# Mutating an antibody Fv against the Srms SH2 domain

The target is the SH2 domain of mouse tyrosine-protein kinase Srms.

Target sequence: WYFSGISRAQAQQLLLSPANAPGAFLIRPSESSIGGYSLSVRAQAKVCHYRICMAPSGSLYLQEGQLFPSLDALLAYYKTNWKLIQNPLLQPC

Starting Fv, numbered sequentially along each chain: VH: EVQLQQSGPELVKPGASVKMSCKASGYTFTYDAVNWVKQSHGKSLEWIGRINPGSGKTFYNQKFKGKATLTVDKSSRTAHMELRSLTSADSALYFCVREILRTEDGMDYWGQGTTVTVSS VL: DILLTQSPAILSVSPGERVSFSCRASQSVYEHLHWYQQRTNGSPRLVIKYASELASGIPSRFSGSGSGTDFTLSINSVESEDIADYYCQQAYGFPYTFGGGTKLEIK

Predicted structure:
């Protein structure tokens, strides 16, 4: 699910491919110098992009107050608690 | 409906401080950042900084460190900016701006602006 | 700081003409460039996000293109309501910076 060499636009093209269905997702590093990661999720007819922030401790989050020690832990949580992102995480791209 | 209601115009003397407010409604205040932007009479726009209302964490443009202080009051869903040691160069229109943190959507909603006039 | 240079300072066009606004960055910002419209006495309004994506509620006559250092905002058939100042802004890194703006006039 981790794509280290793709842009936001490339992630959109990949996830909108007919080979993918709603719930397909990937994580990519942020291209910005601010850092962090992005979670890209295929919805019905579009791709949604969510900012994964990094706390000073190195912990990761989508929403302040819900911290994760790793990307794997974050994904596991949002697979069952996907209300915030409004799209289930069903399968890796 | 999203709204950012900014406090009214300020007429202040050189050397004084001013604290302006930006009251948010129509969204969950702690989910999205508040940015502050200065617009000078020549139409130039300068980013002052950003505050994350959930944590109170701030990011400042180095040019405004020591000049501006950003804070939030979660209970009133209000962001504040204090400008200190005012000079005529600080006379400008100041916007608060929502930035959606959960998505990569930029600064999508701007308040109406607060005019600060520094006069002798 | 990342410098954004907008040119020209003023665009004068007739109604119905295509117009293009230029923004150049002093270093690559990838696609992290946004465009804002500010009408006289108004607040800025997001028009294009991420170089090419139309913001919510913005007419389809607006489009954006570019990546890296060179970016373009276009209006394919200018209407009188499009008279405004237009600004580019980068969100690649802190501090966020804005271009100096381009004024659109109808003549």
């Amino acid at each position: 699910w981790y794509f280290s060499g793709i842009s936001r636009a490339q992630a959109q093209q990949l996830l909108l491919s007919p080979a993918n269905a709603p719930g397909a997702f990937l994580i990519r590093p942020s291209e910005s110098s601010i850092g962090g990661y992005s979670l890209s999720v295929r919805a019905q007819a579009k791709v949604c992009h969510y900012r994964i922030c990094m706390a000073p401790s190195g912990s990761l989050y989508l929403q302040e107050g819900q911290l994760f020690p790793s990307l794997d832990a974050l994904l596991a949580y949002y697979k069952t608690n996907w209300k915030l992102i409004q799209n289930p995480l069903l399968q890796p791209c | 409906e999203v709204q950012l209601q900014q406090s009214g115009p300020e007429l202040v003397k050189p050397g004084a401080s001013v604290k302006m407010s930006c009251k948010a409604s129509g969204y969950t205040f702690t989910y999205d950042a508040v940015n502050w932007v200065k617009q000078s009479h020549g139409k130039s726009l300068e980013w002052i900084g950003r505050i994350n209302p959930g944590s109170g964490k701030t990011f400042y443009n180095q040019k405004f460190k020591g000049k501006a202080t950003l804070t939030v009051d979660k209970s009133s869903r209000t962001a504040h900016m204090e400008l200190r040691s005012l000079t005529s160069a600080d006379s400008a229109l100041y916007f608060c701006v929502r930035e959606i943190l959960r998505t990569e959507d930029g600064m999508d909603y701007w308040g109406q602006g607060t005019t600060v006039t520094v006069s002798s | 700081d990342i410098l954004l240079t907008q040119s020209p300072a003023i665009l004068s066009v007739s109604p119905g003409e295509r117009v293009s606004f230029s923004c150049r960055a002093s270093q690559s910002v990838y696609e992290h460039l946004h465009w804002y419209q500010q009408r006289t006495n108004g607040s800025p309004r997001l028009v294009i996000k991420y170089a090419s994506e139309l913001a919510s509620g913005i007419p389809s006559r607006f489009s954006g293109s570019g990546s890296g250092t060179d970016f373009t905002l276009s209006i394919n058939s200018v209407e009188s309501e499009d008279i405004a100042d237009y600004y580019c802004q980068q969100a690649y890194g802190f501090p966020y910076t804005f271009g100096g703006g381009t004024k659109l006039e109808i003549k």

Every structure and binding outcome here comes from computation rather than experiment.

## Variant 1

Light p.Tyr30Leu (CDR-L1) with light p.Tyr92Asn (CDR-L3) gives a poorer predicted binder than the starting design. Originally, both rings rest against target Glu31, and light Tyr92 follows that loop through Ser32 and Ser33, hydrogen bonding to Ser33 through its backbone. The variant cannot be placed reliably, so its contacts are unknown. The start remains the running best.

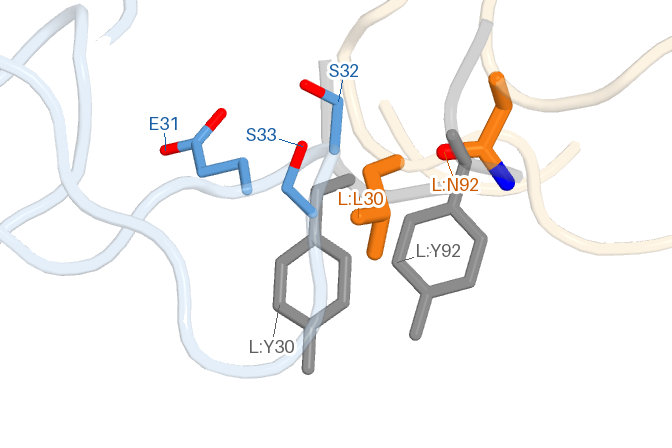
Light p.Tyr92Asn and p.Tyr30Leu near target Glu31, Ser32 and Ser33, with old side chains gray, new ones orange and target residues blue. These views use one predicted model apiece and draw its polar contacts as dashes; the discussion ignores those that don't recur across predictions.

## Variant 2

Heavy p.Arg102Leu (CDR-H3) with light p.Glu31Asp (CDR-L1) is predicted to be strongly beneficial. Heavy Leu102 keeps the main-chain hydrogen bond to target Arg51 and extends the packing from target Leu84 to Tyr50 and Leu62, a hydrophobic patch that plausibly suits leucine better than a charged group. Light Asp31 gives up a hydrogen bond to the target Arg8 backbone and remains near the like charge of target Glu31. Their contributions cannot be separated, and both enter the running best.

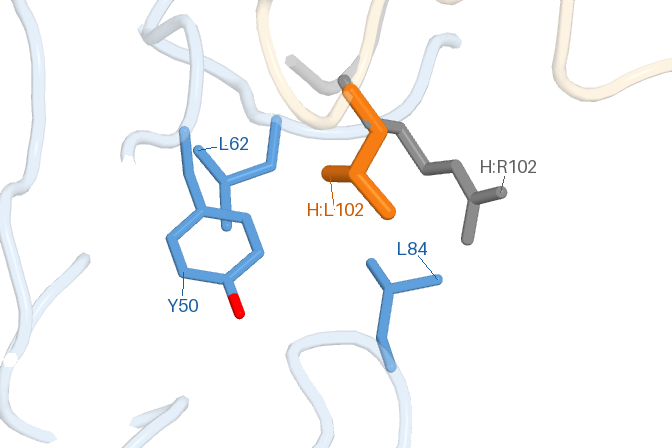
Heavy p.Arg102Leu with target Tyr50, Leu62 and Leu84.

## Variant 3

Light p.Tyr92Gly makes a much poorer predicted binder and is dropped. Glycine only grazes target Glu31, Ser32 and Ser33, and the backbone hydrogen bonds to Ser33 disappear along with the ring. Glycine could form those bonds in principle, so I suspect the side chain helps hold CDR-L3 in register with the target loop.

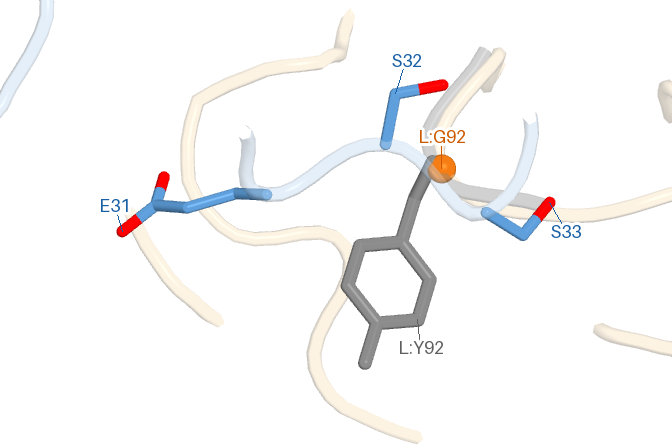
Light p.Tyr92Gly with target Glu31, Ser32 and Ser33.

## Variant 4

In CDR-L2, light p.Tyr50Phe is predicted to be neutral. Either ring lies against Arg8 on a target helix, suggesting that the hydroxyl adds little. Elsewhere, heavy Asn52 loses its hydrogen bond to target Glu64 without evident cost. The running best keeps tyrosine.

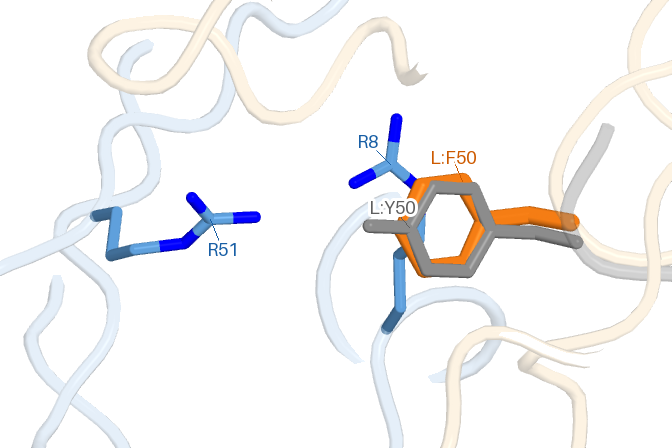
Light p.Tyr50Phe with target Arg8 and Arg51.

## Variant 5

Together, heavy p.Leu101Tyr (CDR-H3) and light p.Asp31Asn are predicted to be severely damaging. In the running best, heavy Leu101 only brushes target Arg51, and light Asp31 sits near target Glu31. An amide should ease that repulsion, while a tyrosine needs more room, but no trustworthy model of the complex emerges to show what either does. Neither is kept.

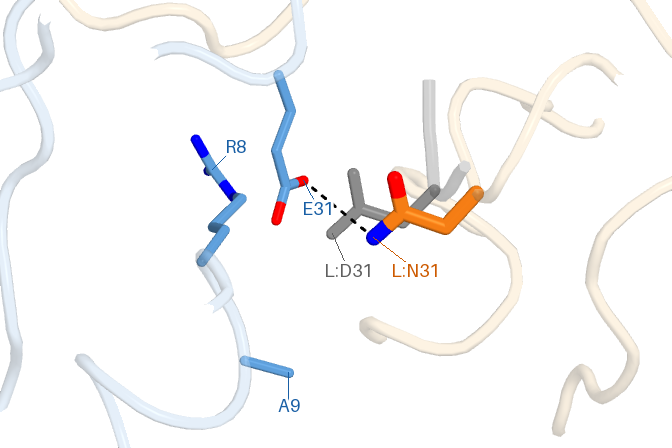
Light p.Asp31Asn with target Arg8, Ala9 and Glu31.

## Variant 6

Heavy p.Ser55Tyr, in CDR-H2, yields a better predicted binder and becomes the running best. The serine hydrogen bonds to target Glu64, whereas the tyrosine spreads over target Ala55, Pro56, Tyr61 and Glu64. Covering that largely nonpolar surface seems worth more than the lost bonds, including one from heavy Asn52 to Glu64. Farther away, light Asp31 gains a salt bridge to target Arg8 and light His32 a hydrogen bond to target Glu31, so the benefit may not all be local.

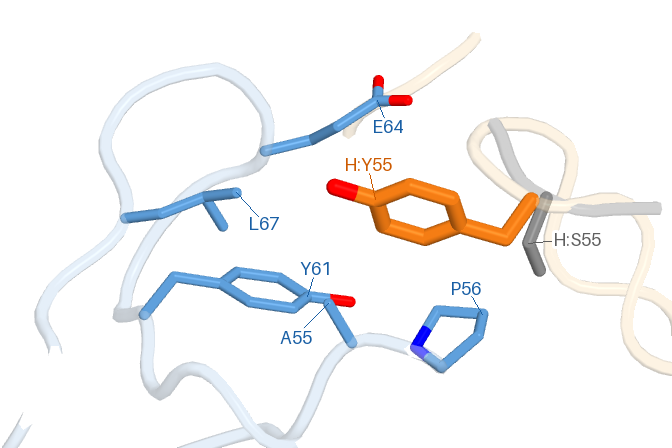
Heavy p.Ser55Tyr with target Ala55, Pro56, Tyr61, Glu64 and Leu67, the old binder superposed on the new pose.

## Variant 7

The prediction for heavy p.Glu104Gln (CDR-H3) with light p.Tyr92Gln is strongly deleterious. Heavy Gln104 trades a salt bridge with target Arg8 for a hydrogen bond, keeps its contacts with target Ser38 and His49, and reaches Tyr50 and Arg51. Light Gln92 preserves the backbone hydrogen bonds but no longer packs against target Ser33. Light Asp31 also loses its bridge to target Arg8. Weaker charge pairing and the missing ring are both plausible causes, and the pair is discarded.

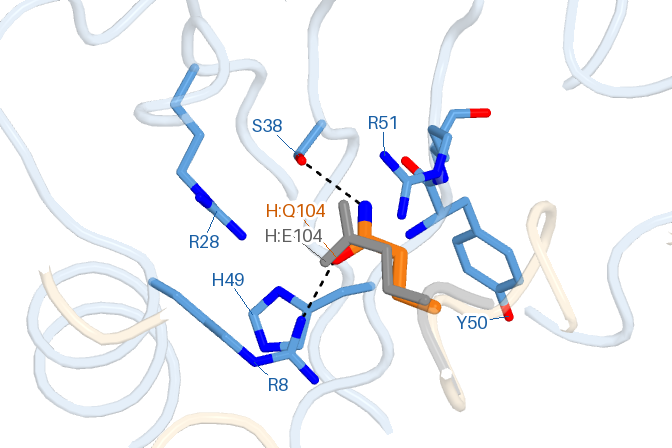
Heavy p.Glu104Gln with target Arg8, Arg28, Ser38, His49, Tyr50 and Arg51.

## Variant 8

Light p.Phe94Leu, in CDR-L3, is a poorer predicted binder and is not retained. Both side chains meet Ile34 in the target loop, so the contacts alone do not explain the drop. The broader phenylalanine may simply cover the isoleucine better.

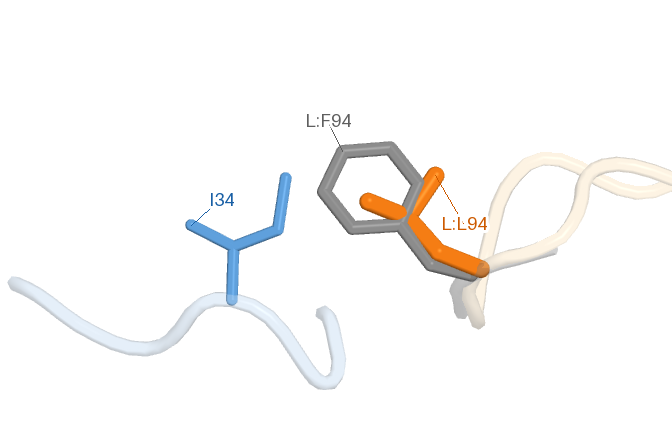
Light p.Phe94Leu with target Ile34.

## Variant 9

Combining heavy p.Leu102Met with light p.Phe94Ser is predicted to be highly damaging. Methionine reproduces the leucine's contacts with target Tyr50, Arg51, Leu62 and Leu84. Light Ser94 gains a backbone hydrogen bond to target Ser33 but abandons Ile34, and light Tyr92 shifts its packing from target Ser33 toward Glu31. Given variant 8, the serine is the likelier cause, although methionine is not tested alone. The running best stands.

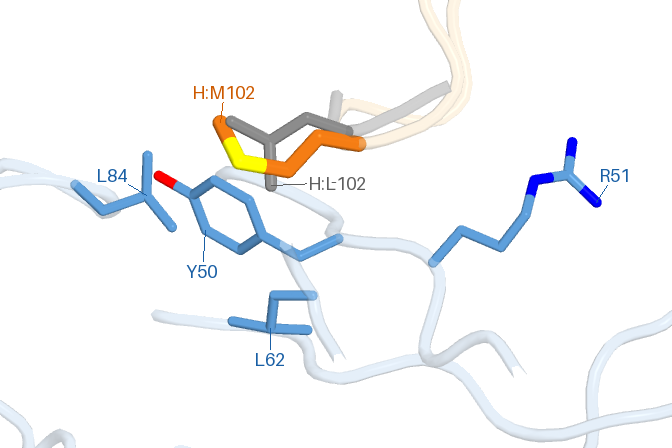
Heavy p.Leu102Met with target Tyr50, Arg51, Leu62 and Leu84.

## Variant 10

With light p.Tyr30Trp and light p.Tyr92Ser, the Fv is a far poorer predicted binder. Light Tyr30 lies against target Ser7 and Glu31, and tryptophan retains only Glu31. Light Ser92 makes just glancing contact with the target loop and loses the hydrogen bonds to Glu31 and Ser33. This resembles the glycine variant, though the tryptophan may contribute. Both tyrosines stay.

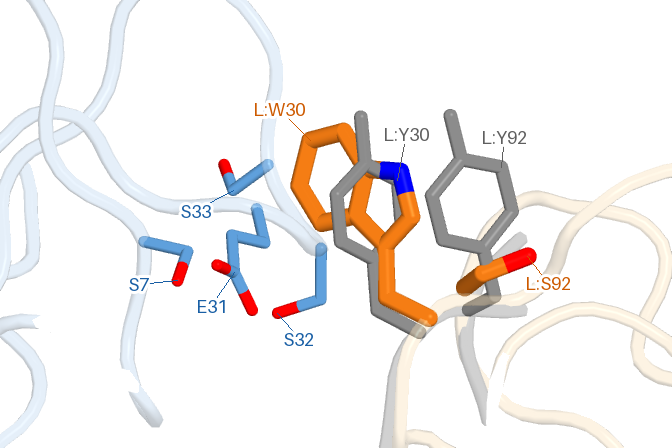
Light p.Tyr92Ser and p.Tyr30Trp with target Ser7, Glu31, Ser32 and Ser33.

## Variant 11

The adjacent CDR-H3 mutations heavy p.Leu101Val and p.Leu102Lys are predicted to be very deleterious and are set aside. Heavy Val101 touches target Arg51 but lacks the backbone hydrogen bond that the leucine now makes there. Heavy Lys102 holds its main-chain bond to Arg51 yet leaves target Tyr50, Leu62 and Leu84. As with the original arginine, a charge seems ill suited to that patch, although the valine's share is unknown.

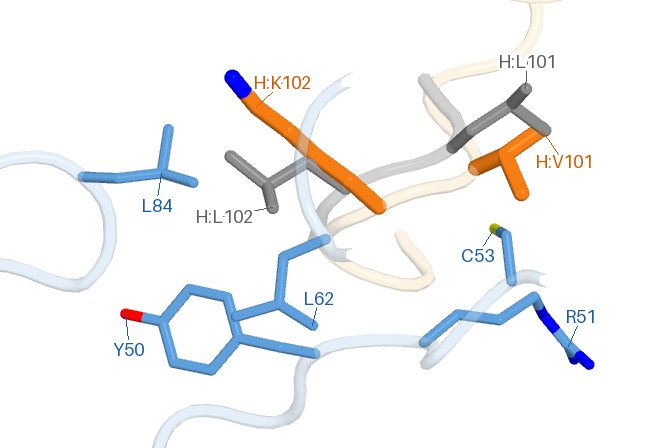
Heavy p.Leu102Lys and p.Leu101Val with target Tyr50, Arg51, Cys53, Leu62 and Leu84.

## Variant 12

Light p.Tyr50Asn is predicted to be severely damaging, and the running best is unchanged. Asparagine still contacts target Arg8, while light Tyr92 loses a backbone hydrogen bond to target Ser33. Since phenylalanine is tolerated, the ring probably matters: an aromatic face offers arginine broad packing and a possible cation–π interaction that a small amide cannot match.

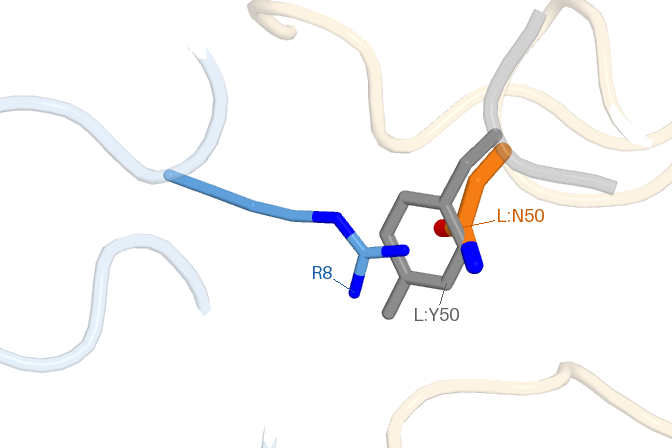
Light p.Tyr50Asn with target Arg8.

## Variant 13

Heavy p.Glu99Trp (CDR-H3) plus light p.Tyr50Asp produces a much poorer predicted binder. Heavy Glu99, salt-bridged to target Arg51 at the start, is only marginally in contact by now, while light Tyr50 lies against target Arg8. The variant has no dependable binding geometry. Losing the ring again could be enough, but so could crowding by tryptophan. Neither mutation goes forward.

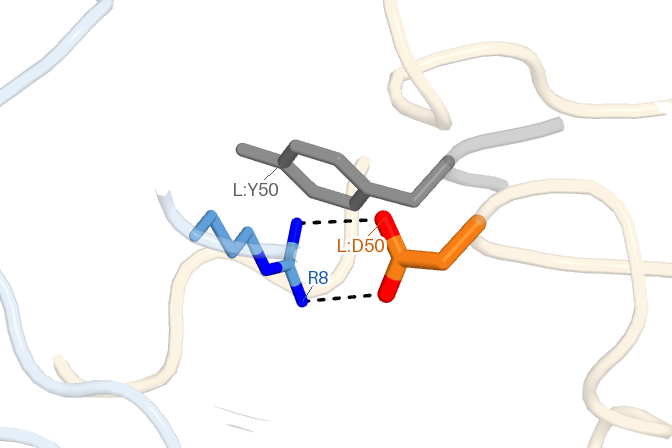
Light p.Tyr50Asp with target Arg8.

## Variant 14

On its own, heavy p.Leu102Ser is predicted to be deleterious. Serine scarcely reaches target Tyr50, Leu62 and Leu84, and the main-chain hydrogen bond to target Arg51 goes too. This is the cleanest evidence that the position wants a hydrophobic side chain long enough to fill the patch. Leucine stays.

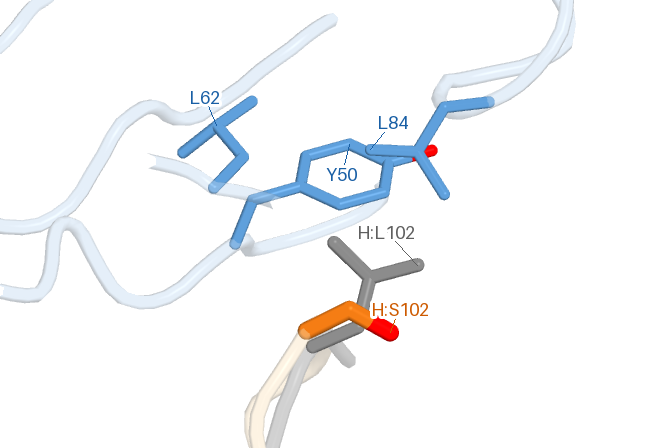
Heavy p.Leu102Ser with target Tyr50, Leu62 and Leu84.

## Variant 15

Heavy p.Glu104Tyr with heavy p.Asp108Ile, both in CDR-H3, is predicted to be advantageous, and both join the running best. Heavy Tyr104 forgoes the salt bridge to target Arg8 but still hydrogen bonds to Ser38, and its packing widens from His49 to include Ser38, Tyr50 and Arg51 on the target strands. Heavy Leu101 also settles against target Arg51. The lost bridge thus appears dispensable, perhaps because a ring compensates where glutamine in variant 7 may not. Heavy position 108 has no persistent target contact with either residue, but an indirect effect cannot be excluded.

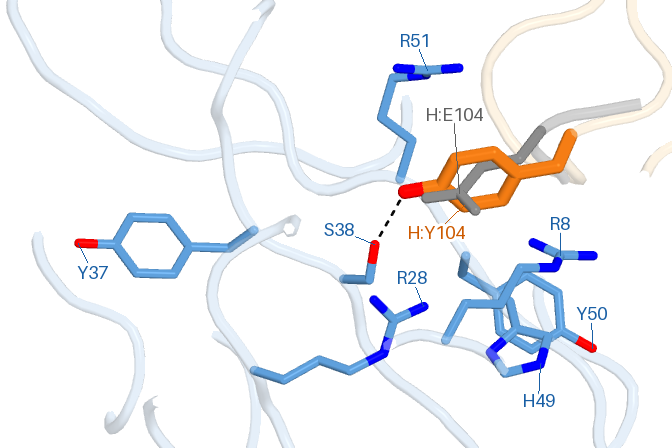
Heavy p.Glu104Tyr with target Arg8, Arg28, Tyr37, Ser38, His49, Tyr50 and Arg51.

## Variant 16

Heavy p.Tyr55Thr leaves a far poorer predicted binder and is not adopted. Threonine hydrogen bonds to target Glu64, much as the original serine does, but uncovers Ala55, Pro56 and Tyr61. Also lost are the heavy Thr30 hydrogen bond to target Glu64, the light Tyr30 contact with target Ser7 and the light Asp31 bridge to target Arg8. That bridge comes and goes with the ring here, suggesting that heavy Tyr55 helps seat the whole Fv.

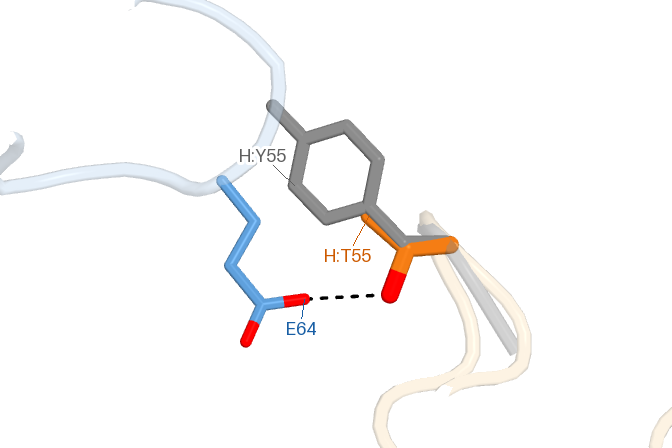
Heavy p.Tyr55Thr with target Glu64, the old binder superposed on the new pose.

## Variant 17

Light p.Tyr30Asp with light p.Tyr96Pro (CDR-L3) is predicted to be strongly deleterious. Light Asp30 replaces packing against target Ser7 and Glu31 with a negative charge beside Glu31. Light Pro96 loses the tyrosine's faint contact with target Ile34, and light Tyr92 sheds part of its hold on the target loop. Repulsion and a distorted CDR-L3 are both reasonable explanations. New contacts from heavy Phe59 to target Ile34 and heavy Glu99 to target Arg51 do not compensate, and neither mutation is kept.

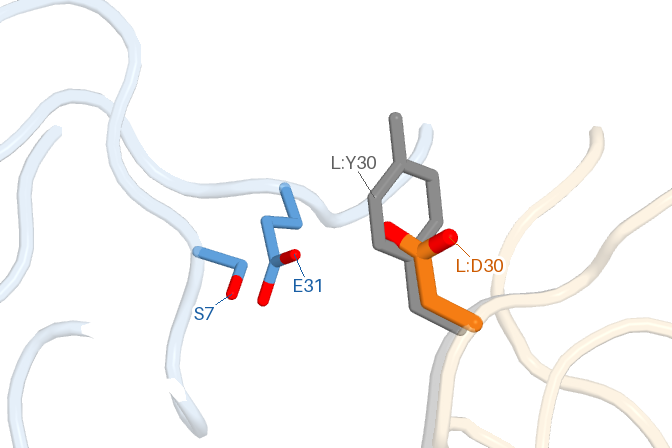
Light p.Tyr30Asp with target Ser7 and Glu31.

## The resulting design

The best design overall is variant 15, which carries heavy p.Ser55Tyr, p.Arg102Leu, p.Glu104Tyr and p.Asp108Ile, with light p.Glu31Asp. It is a far better predicted binder than the start, with a confidently modelled interface.

Final Fv: VH: EVQLQQSGPELVKPGASVKMSCKASGYTFTYDAVNWVKQSHGKSLEWIGRINPGYGKTFYNQKFKGKATLTVDKSSRTAHMELRSLTSADSALYFCVREILLTYDGMIYWGQGTTVTVSS VL: DILLTQSPAILSVSPGERVSFSCRASQSVYDHLHWYQQRTNGSPRLVIKYASELASGIPSRFSGSGSGTDFTLSINSVESEDIADYYCQQAYGFPYTFGGGTKLEIK

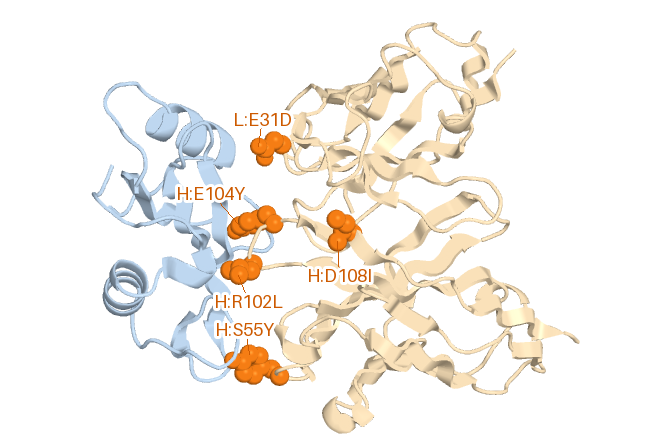
The whole final complex, with the target pale blue, the binder pale orange and side chains that differ from the start as orange spheres.

## What this target wants

On the heavy chain, the predictions favor broad packing around retained hydrogen bonds. Heavy Tyr55 covers target Ala55, Pro56 and Tyr61. Heavy Leu102 fills the target's Tyr50, Leu62 and Leu84 patch while pairing its backbone with Arg51. Heavy Tyr104 lies along the target strands and hydrogen bonds to Ser38, though it is tested only alongside heavy Ile108.

On the light chain, they favor keeping the rings: tyrosine or phenylalanine at 50 against target Arg8, Tyr92 along target Glu31 to Ser33, and Phe94 against target Ile34. Light Asp31 and Glu53 supply salt bridges to target Arg8. Light Tyr30 also looks worth keeping, although it is never changed alone.

The predictions most clearly disfavor smaller side chains at heavy 55 and 102 and at light 50, 92 and 94. Paired mutations also caution against a positive charge at heavy 102 and further negative charge near target Glu31. At these positions, a small polar residue is not expected to make up for lost packing, even when it adds a hydrogen bond.